Q: How does the starting design, a 63-residue minibinder, sit on its target, a gammaproteobacterial protein of the gamma-glutamylcyclotransferase family?

Target: MCNKNRGVRSMTNPTMHQVFVYGTLKRGCYNHSWLQSAKGYPAIAKQIDLYAGPHYPFAIRGQGQAKGEVYEVNEAILKKLDDLEGHPHYYHRELTSVIVDSKAIEAWIYLNDKAYSYPRIANGDWQPS

Starting binder: QTPEEELADMKEAMRLTLERKIAEADDPEVAARYQSIKDRLPSADEAEFFALMGEFQQVIFEQ

Folding the sequences together gives this model.
């Protein structure tokens, strides 16, 4: 079903992406169902500051770190996440280094530099109210 | 930085995303669902905006 709009079947596995999530997509949070088919692992994003928006958190590059989770997703899921996050108009995604089991990997993170007026989450660990 | 300015930013981002989804949609019923959401954005207050976001997310999820 996800590949129905391709004209030719790929000769290799589809490109897989690593996505670091720190907010409503985390296990136990209200948007997690978008990732329920994907394997996730605890992770820490370095040089990322989190801010507590009234509805969801915002991430900005900085000197702190963010606690979250990394998921491996295919292109179709990544496109749906882009739609959910309003990429590139609301959040925009960039590659960043995250630590999983003490090893650095590259993963997408959704950032929004415009919302820095909210309270900073000092320990980098956003939890829903 | 005001709540009104943030709502306007969210609406503009959603409007642009909806325009792209309408243009990409193969199924005219799906395109009509996105168009209906887009048409109600300008007049939405905050509560109405999040209801429209929920409608939008449901259409995306079904695809």
């Amino acid at each position: 079903m996800c590949n129905k709009n391709r004209g030719v079947r790929s000769m290799t596995n589809p490109t897989m992406h690593q996505v670091f999530v720190y907010g409503t997509l985390k296990r136990g949070c209200y948007n997690h169902s978008w990732l329920q088919s994907a394997k996730g692992y605890p992770a820490i994003a370095k040089q990322i500051d989190l801010y507590a928006g009234p509805h969801y958190p915002f991430a900005i590059r900085g000197q702190g770190q963010a606690k979250g989770e990394v998921y491996e997703v295919n292109e179709a899921i990544l496109k749906k996440l882009d739609d959910l996050e309003g990429h590139p108009h609301y959040y925009h995604r960039e590659l960043t280094s995250v630590i999983v089991d003490s090893k650095a990997i590259e993963a997408w993170i959704y950032l929004n530099d415009k919302a820095y007026s909210y309270p900073r989450i000092a320990n980098g660990d956003w939890q829903p109210s | 930085q005001t709540p009104e300015e943030e709502l306007a930013d969210m609406k503009e981002a959603m409007r642009l995303t909806l325009e792209r989804k309408i243009a990409e949609a193969d199924d005219p019923e799906v395109a009509a669902r996105y168009q209906s959401i887009k048409d109600r954005l300008p007049s939405a207050d905050e509560a109405e905006f999040f209801a429209l976001m929920g409608e939008f997310q449901q259409v995306i999820f079904e695809q």

A: The binder's helix 1 lies across the target's His89 and Tyr90, with salt bridges to Lys79 and Asp83. Helix 3 meets the target's Trp34, His55 and Leu84. All structures and binding changes here are computed, not measured. Each trial mutates the template, the best binder so far.

Q: The binder's Glu6, in helix 1, hydrogen-bonds to the target's Tyr90 and Tyr118. Is Glu6→Gln favourable for binding?

A: Yes, it is predicted to be favourable, and it enters the template. The pose shifts: Gln6 nestles against the target's Lys114, Ala115, Ser117 and Tyr118, hydrogen-bonding to Ser117 and the Tyr116 backbone. The binder's Arg20 loses its salt bridge to the target's Asp83. An amide can donate hydrogen bonds where a carboxylate cannot, which probably suits this loop.

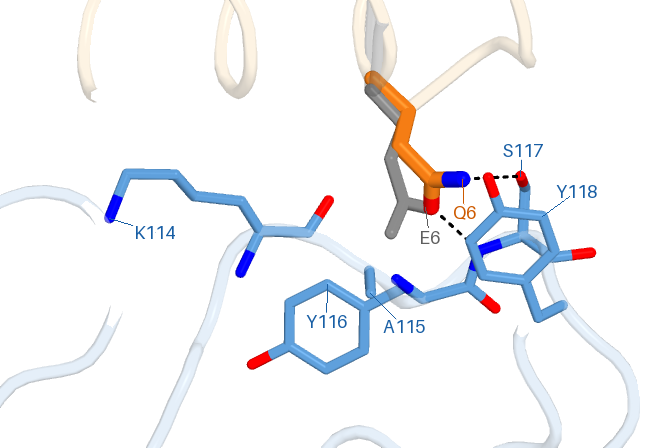
Glu6→Gln beside the target's Lys114 to Tyr118, with the old side chain gray, the new one orange and target residues blue. The close-ups each come from a single predicted structure, whose polar contacts are dashed; the description keeps to bonds found in a majority of the models.

Q: Leu16, in helix 1, rests on the target's His89. Can Leu16→Thr be regarded as beneficial?

A: No, it is predicted to be highly detrimental. No reliable pose emerges, so there are no new contacts to read. Threonine is shorter, more polar and less suited to helices, any of which might matter.

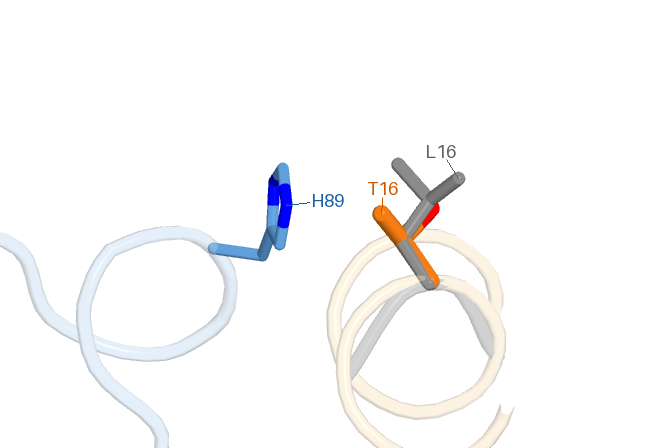
Leu16→Thr overlaid on the earlier pose, near the target's His89.

Q: Gln6 holds the target's Lys114–Tyr118 loop, and the binder's Met14 touches the target's Tyr90. Does Gln6→Met + Met14→Arg bind more tightly than the template?

A: No, far less tightly in the prediction. Met6 touches only the target's Tyr118, while Arg14 keeps Tyr90 and hydrogen-bonds to the Leu84 backbone. Losing the amide's bonds is a plausible cause, but the two mutations cannot be separated.

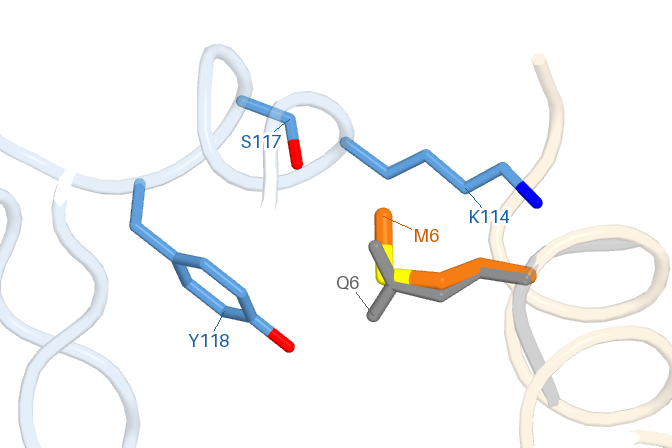
Gln6→Met with the target's Lys114, Ser117 and Tyr118.

Q: The binder's terminal Gln1 lies against the target's Tyr116 and hydrogen-bonds to the backbone there and at Lys114. With Gln1→Val, which way would binding move?

A: Most likely far downward. Val1 only grazes the target's Ser117, the pose shifts, and the binder's Gln6 loses part of its grip. Valine's side chain cannot hydrogen-bond, so Gln1 may be helping to pin this loop.

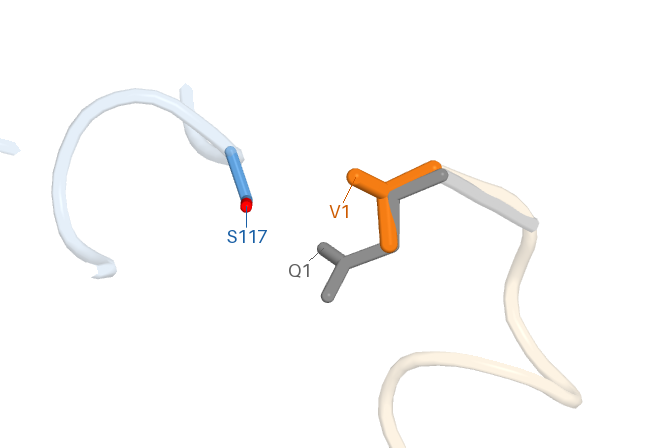
Gln1→Val near the target's Ser117.

Q: In helix 3, Ile60 touches the target's Trp34 and Asp83, and Phe61 touches Trp34. Is Ile60→Val + Phe61→Leu a favourable change?

A: Yes, the pair is predicted to help, and both are carried forward. Val60 keeps only the Asp83 contact, while Leu61 stays on Trp34. Smaller hydrophobic side chains may fit more comfortably, though the contacts show neither why nor which mutation matters.

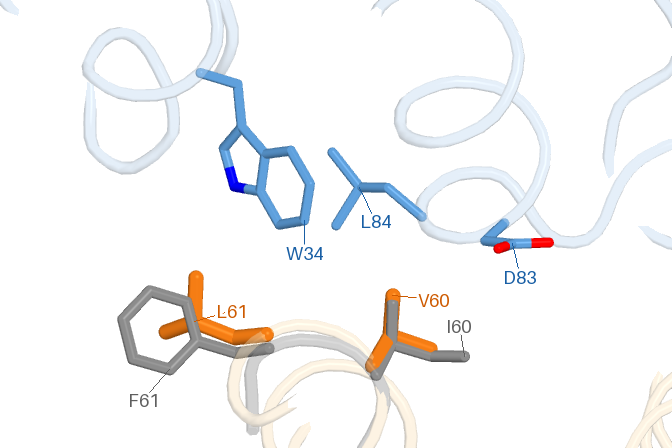
Ile60→Val + Phe61→Leu with the target's Trp34, Asp83 and Leu84.

Q: Leu16 sits on the target's His89, and Phe49, in helix 3, on its Tyr90. Would Leu16→Phe + Phe49→Leu be beneficial?

A: No, the expected effect is strongly detrimental. Phe16 still meets His89, but Leu49 makes no lasting contact. Lost aromatic packing on Tyr90, extra bulk at His89, or both could be responsible.

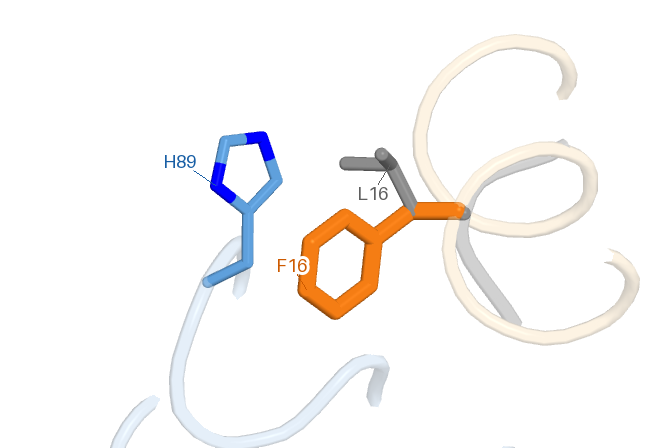
Leu16→Phe beside the target's His89.

Q: Gln6 bonds to the target's loop backbone, and Ala13, in helix 1, fits against the target's His89, Tyr90 and Lys114. Does Gln6→Val + Ala13→Ile bind more tightly?

A: No, modelled binding is much weaker. Val6 touches only Ser117, without hydrogen bonds, and Ile13 loses His89. The missing amide may be to blame, or a branched side chain crowding alanine's space.

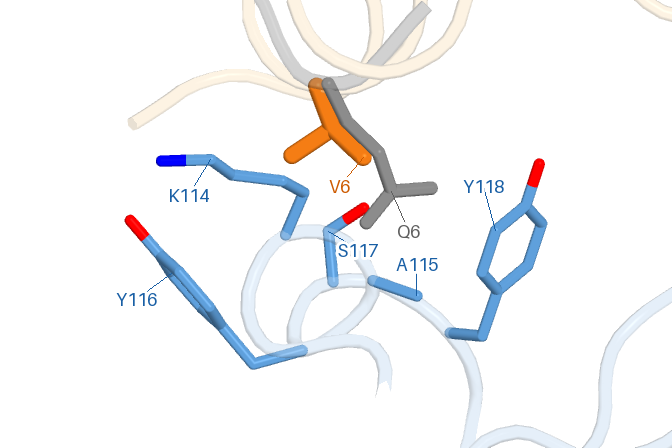
Gln6→Val with the target's Lys114 to Tyr118.

Q: Gln6 hydrogen-bonds to the backbone of the target's Tyr116 and Ser117. Where would the reversal Gln6→Glu take binding?

A: Sharply downward, by prediction. The pose shifts and Glu6 is left with a hydrogen bond to the target's Tyr118. The binder gains salt bridges, Asp9 to the target's Lys114 and Arg20 to its Asp83, but these apparently cannot replace the hold on the loop.

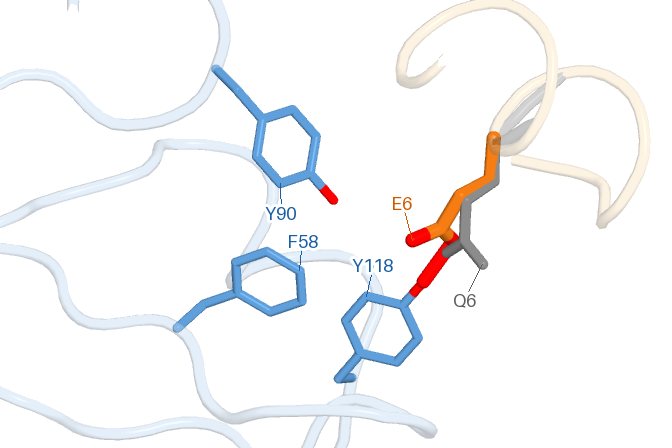
Gln6→Glu with the target's Phe58, Tyr90 and Tyr118.

Q: In helix 3, Met53 lies on the target's Tyr90 and Gln57 on its Leu84. Is Met53→Ala + Gln57→Val favourable?

A: No, it is computed to be unfavourable. Ala53 leaves Tyr90 and merely brushes the target's Tyr56, while Val57 stays on Leu84. Thinner packing around Tyr90 could contribute, but this trial cannot assign the loss.

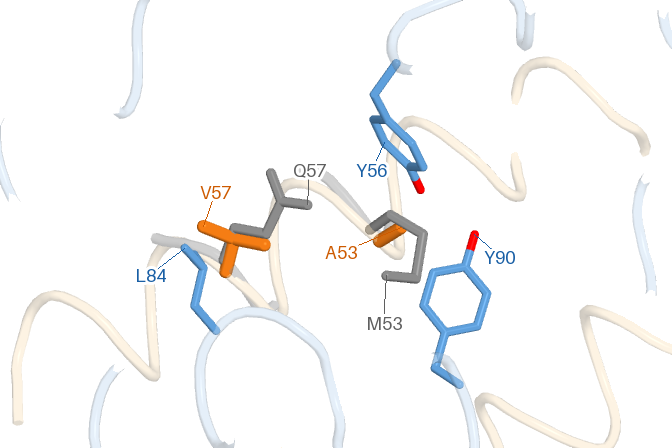
Met53→Ala + Gln57→Val with the target's Tyr56, Leu84 and Tyr90.

Q: The binder's Arg20 skims the target's Pro88 and His89, and its Glu46 touches and hydrogen-bonds to the target's Tyr118. Can Arg20→Met + Glu46→Arg be considered beneficial?

A: No, it is predicted to be very detrimental. Met20 settles on Pro88 and Arg46 still bonds to Tyr118, but the binder's Gln6 trades its Tyr116 and Ser117 backbone bonds for others. Reversing a charge beside this loop may disturb it, though neither mutation is isolated.

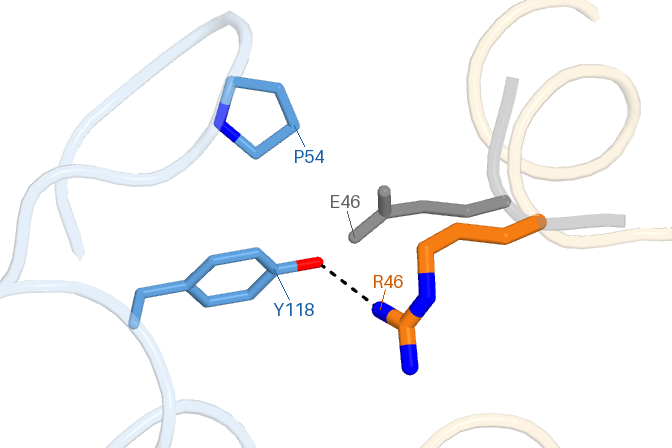
Glu46→Arg with the target's Pro54 and Tyr118.

Q: Phe50, in helix 3, sits among the target's Pro54, His55, Tyr56, Phe58 and Tyr118. Does Phe50→Tyr bind more tightly?

A: Yes, more tightly according to the prediction, and it joins the template. Tyr50 keeps that packing, apart from Phe58, and gains a hydrogen bond to Tyr118. The added hydroxyl probably finds a polar partner while the ring goes on filling the site.

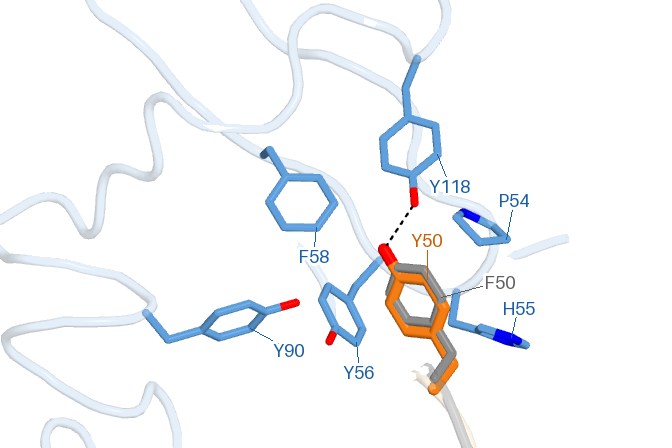
Phe50→Tyr among the target's Pro54, His55, Tyr56, Phe58, Tyr90 and Tyr118.

Q: The backbone of the binder's last residue, Gln63, hydrogen-bonds to the target's Lys80. Which way would Gln63→Asn move binding?

A: Probably nowhere; the prediction stays about flat, and the template is unchanged. Asn63 has no persistent contact, suggesting that this terminal bond contributes little.

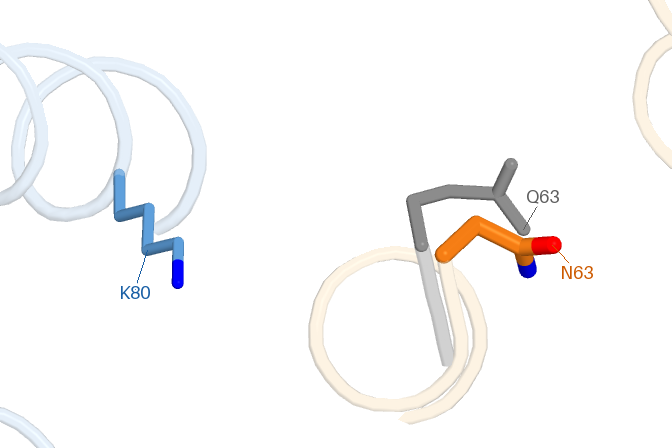
Gln63→Asn near the target's Lys80.

Q: With Tyr50 in place, Gln6 still bonds to the target's Tyr116 and Ser117 backbone. Is Gln6→Glu favourable in this setting?

A: No, it is predicted to be strongly unfavourable. Glu6 stays on the loop and bonds to Ser117, but loses the Tyr116 backbone bond and the Tyr118 contact. The binder's Gln1 also releases the target's Lys114 backbone. Since the two side chains have nearly the same shape, the amide's neutrality or its ability to donate hydrogen bonds seems decisive.

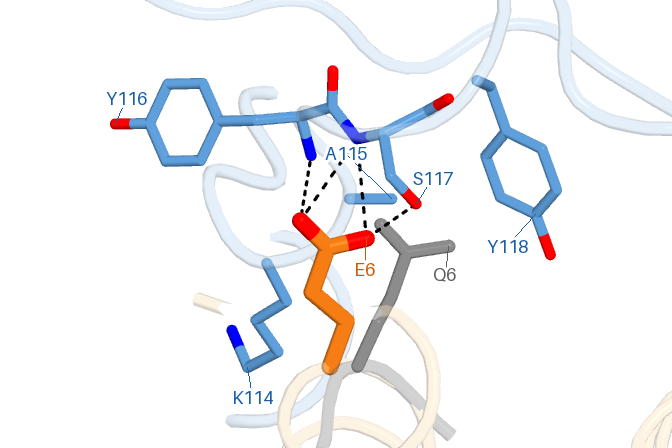
Gln6→Glu against the target's Lys114 to Tyr118.

Q: Leu16 touches the target's His89, and the backbone of Gln63 reaches its Lys80. Is Leu16→Ala + Gln63→Met beneficial?

A: No, it is expected to be detrimental. Ala16 still touches His89, while Met63 has no stable partner. Alanine may cover the histidine ring less well, but either mutation could be responsible.

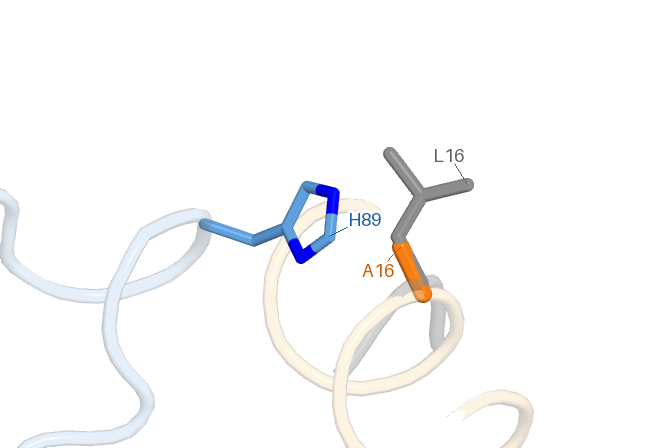
Leu16→Ala beside the target's His89.

Q: Does Gln63→Met alone, at that same Lys80 contact, bind more tightly than the template?

A: No, about as tightly in the prediction, so the template keeps Gln63. Met63 again makes no lasting contact. That points to Leu16→Ala as the likely cause of the previous loss.

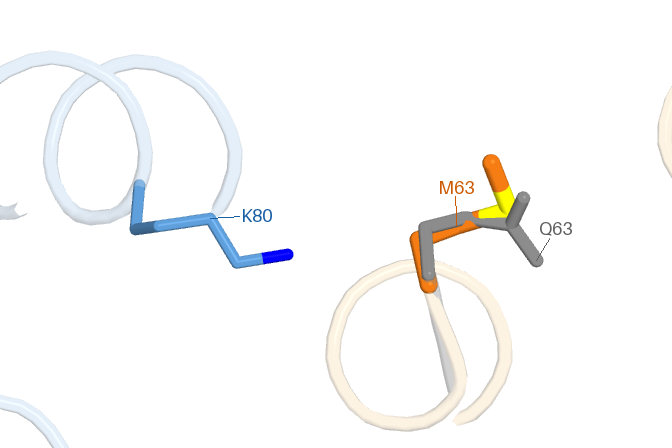
Gln63→Met near the target's Lys80.

Q: Gln57 rests on the target's Leu84. Where would Gln57→Val alone take binding?

A: Downward, most likely. Val57 still touches Leu84, so the contacts do not explain the predicted drop; valine's poor fit to helices might. This mutation could also account for the earlier loss alongside Met53→Ala.

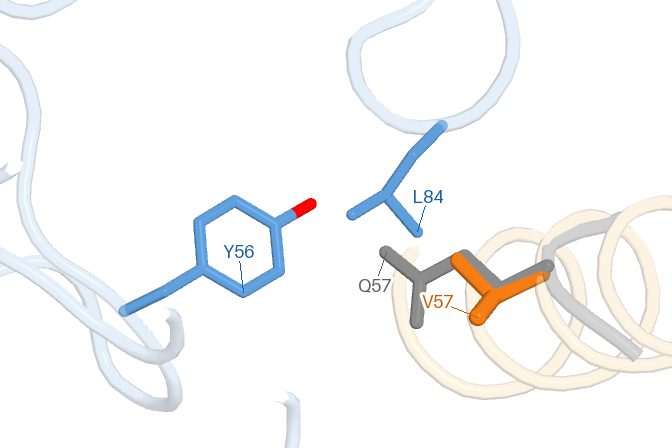
Gln57→Val with the target's Tyr56 and Leu84.

Q: Which design comes out best?

A: The one carrying Glu6→Gln + Phe50→Tyr + Ile60→Val + Phe61→Leu. It is predicted to bind far better than the start, with a confidently modelled interface.

Final binder: QTPEEQLADMKEAMRLTLERKIAEADDPEVAARYQSIKDRLPSADEAEFYALMGEFQQVVLEQ

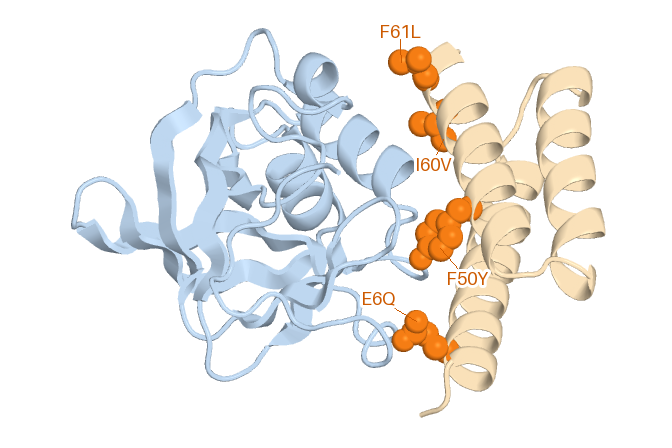
The final complex, with the target pale blue, the binder pale orange and the side chains that differ from the start as orange spheres.

Q: What does this target want from a binder?

A: The predictions favour glutamine at binder positions 1 and 6, hydrogen-bonding to the target's Lys114–Tyr118 loop. They favour tyrosine at 50, which packs by the target's Pro54 to Tyr56 and bonds to Tyr118, and leucine at 16 against the target's His89. Glutamine is preferred to valine at 57, and the smaller Val60 and Leu61 do well together near the target's Asp83 and Trp34.

The binder's Ala13, Met14, Phe49 and Met53 surround the target's Tyr90, and its Glu46 bonds to Tyr118. Keeping them is prudent, though none is changed alone. Position 63 tolerates both replacements tried.

The predictions argue against glutamate at 6, valine at 1, and threonine or probably alanine at 16. Hydrophobic replacements at 6 also fare badly, though only paired mutations test them. Extra salt bridges to the target's Asp83 do not appear to make up for a loosened hold on the loop.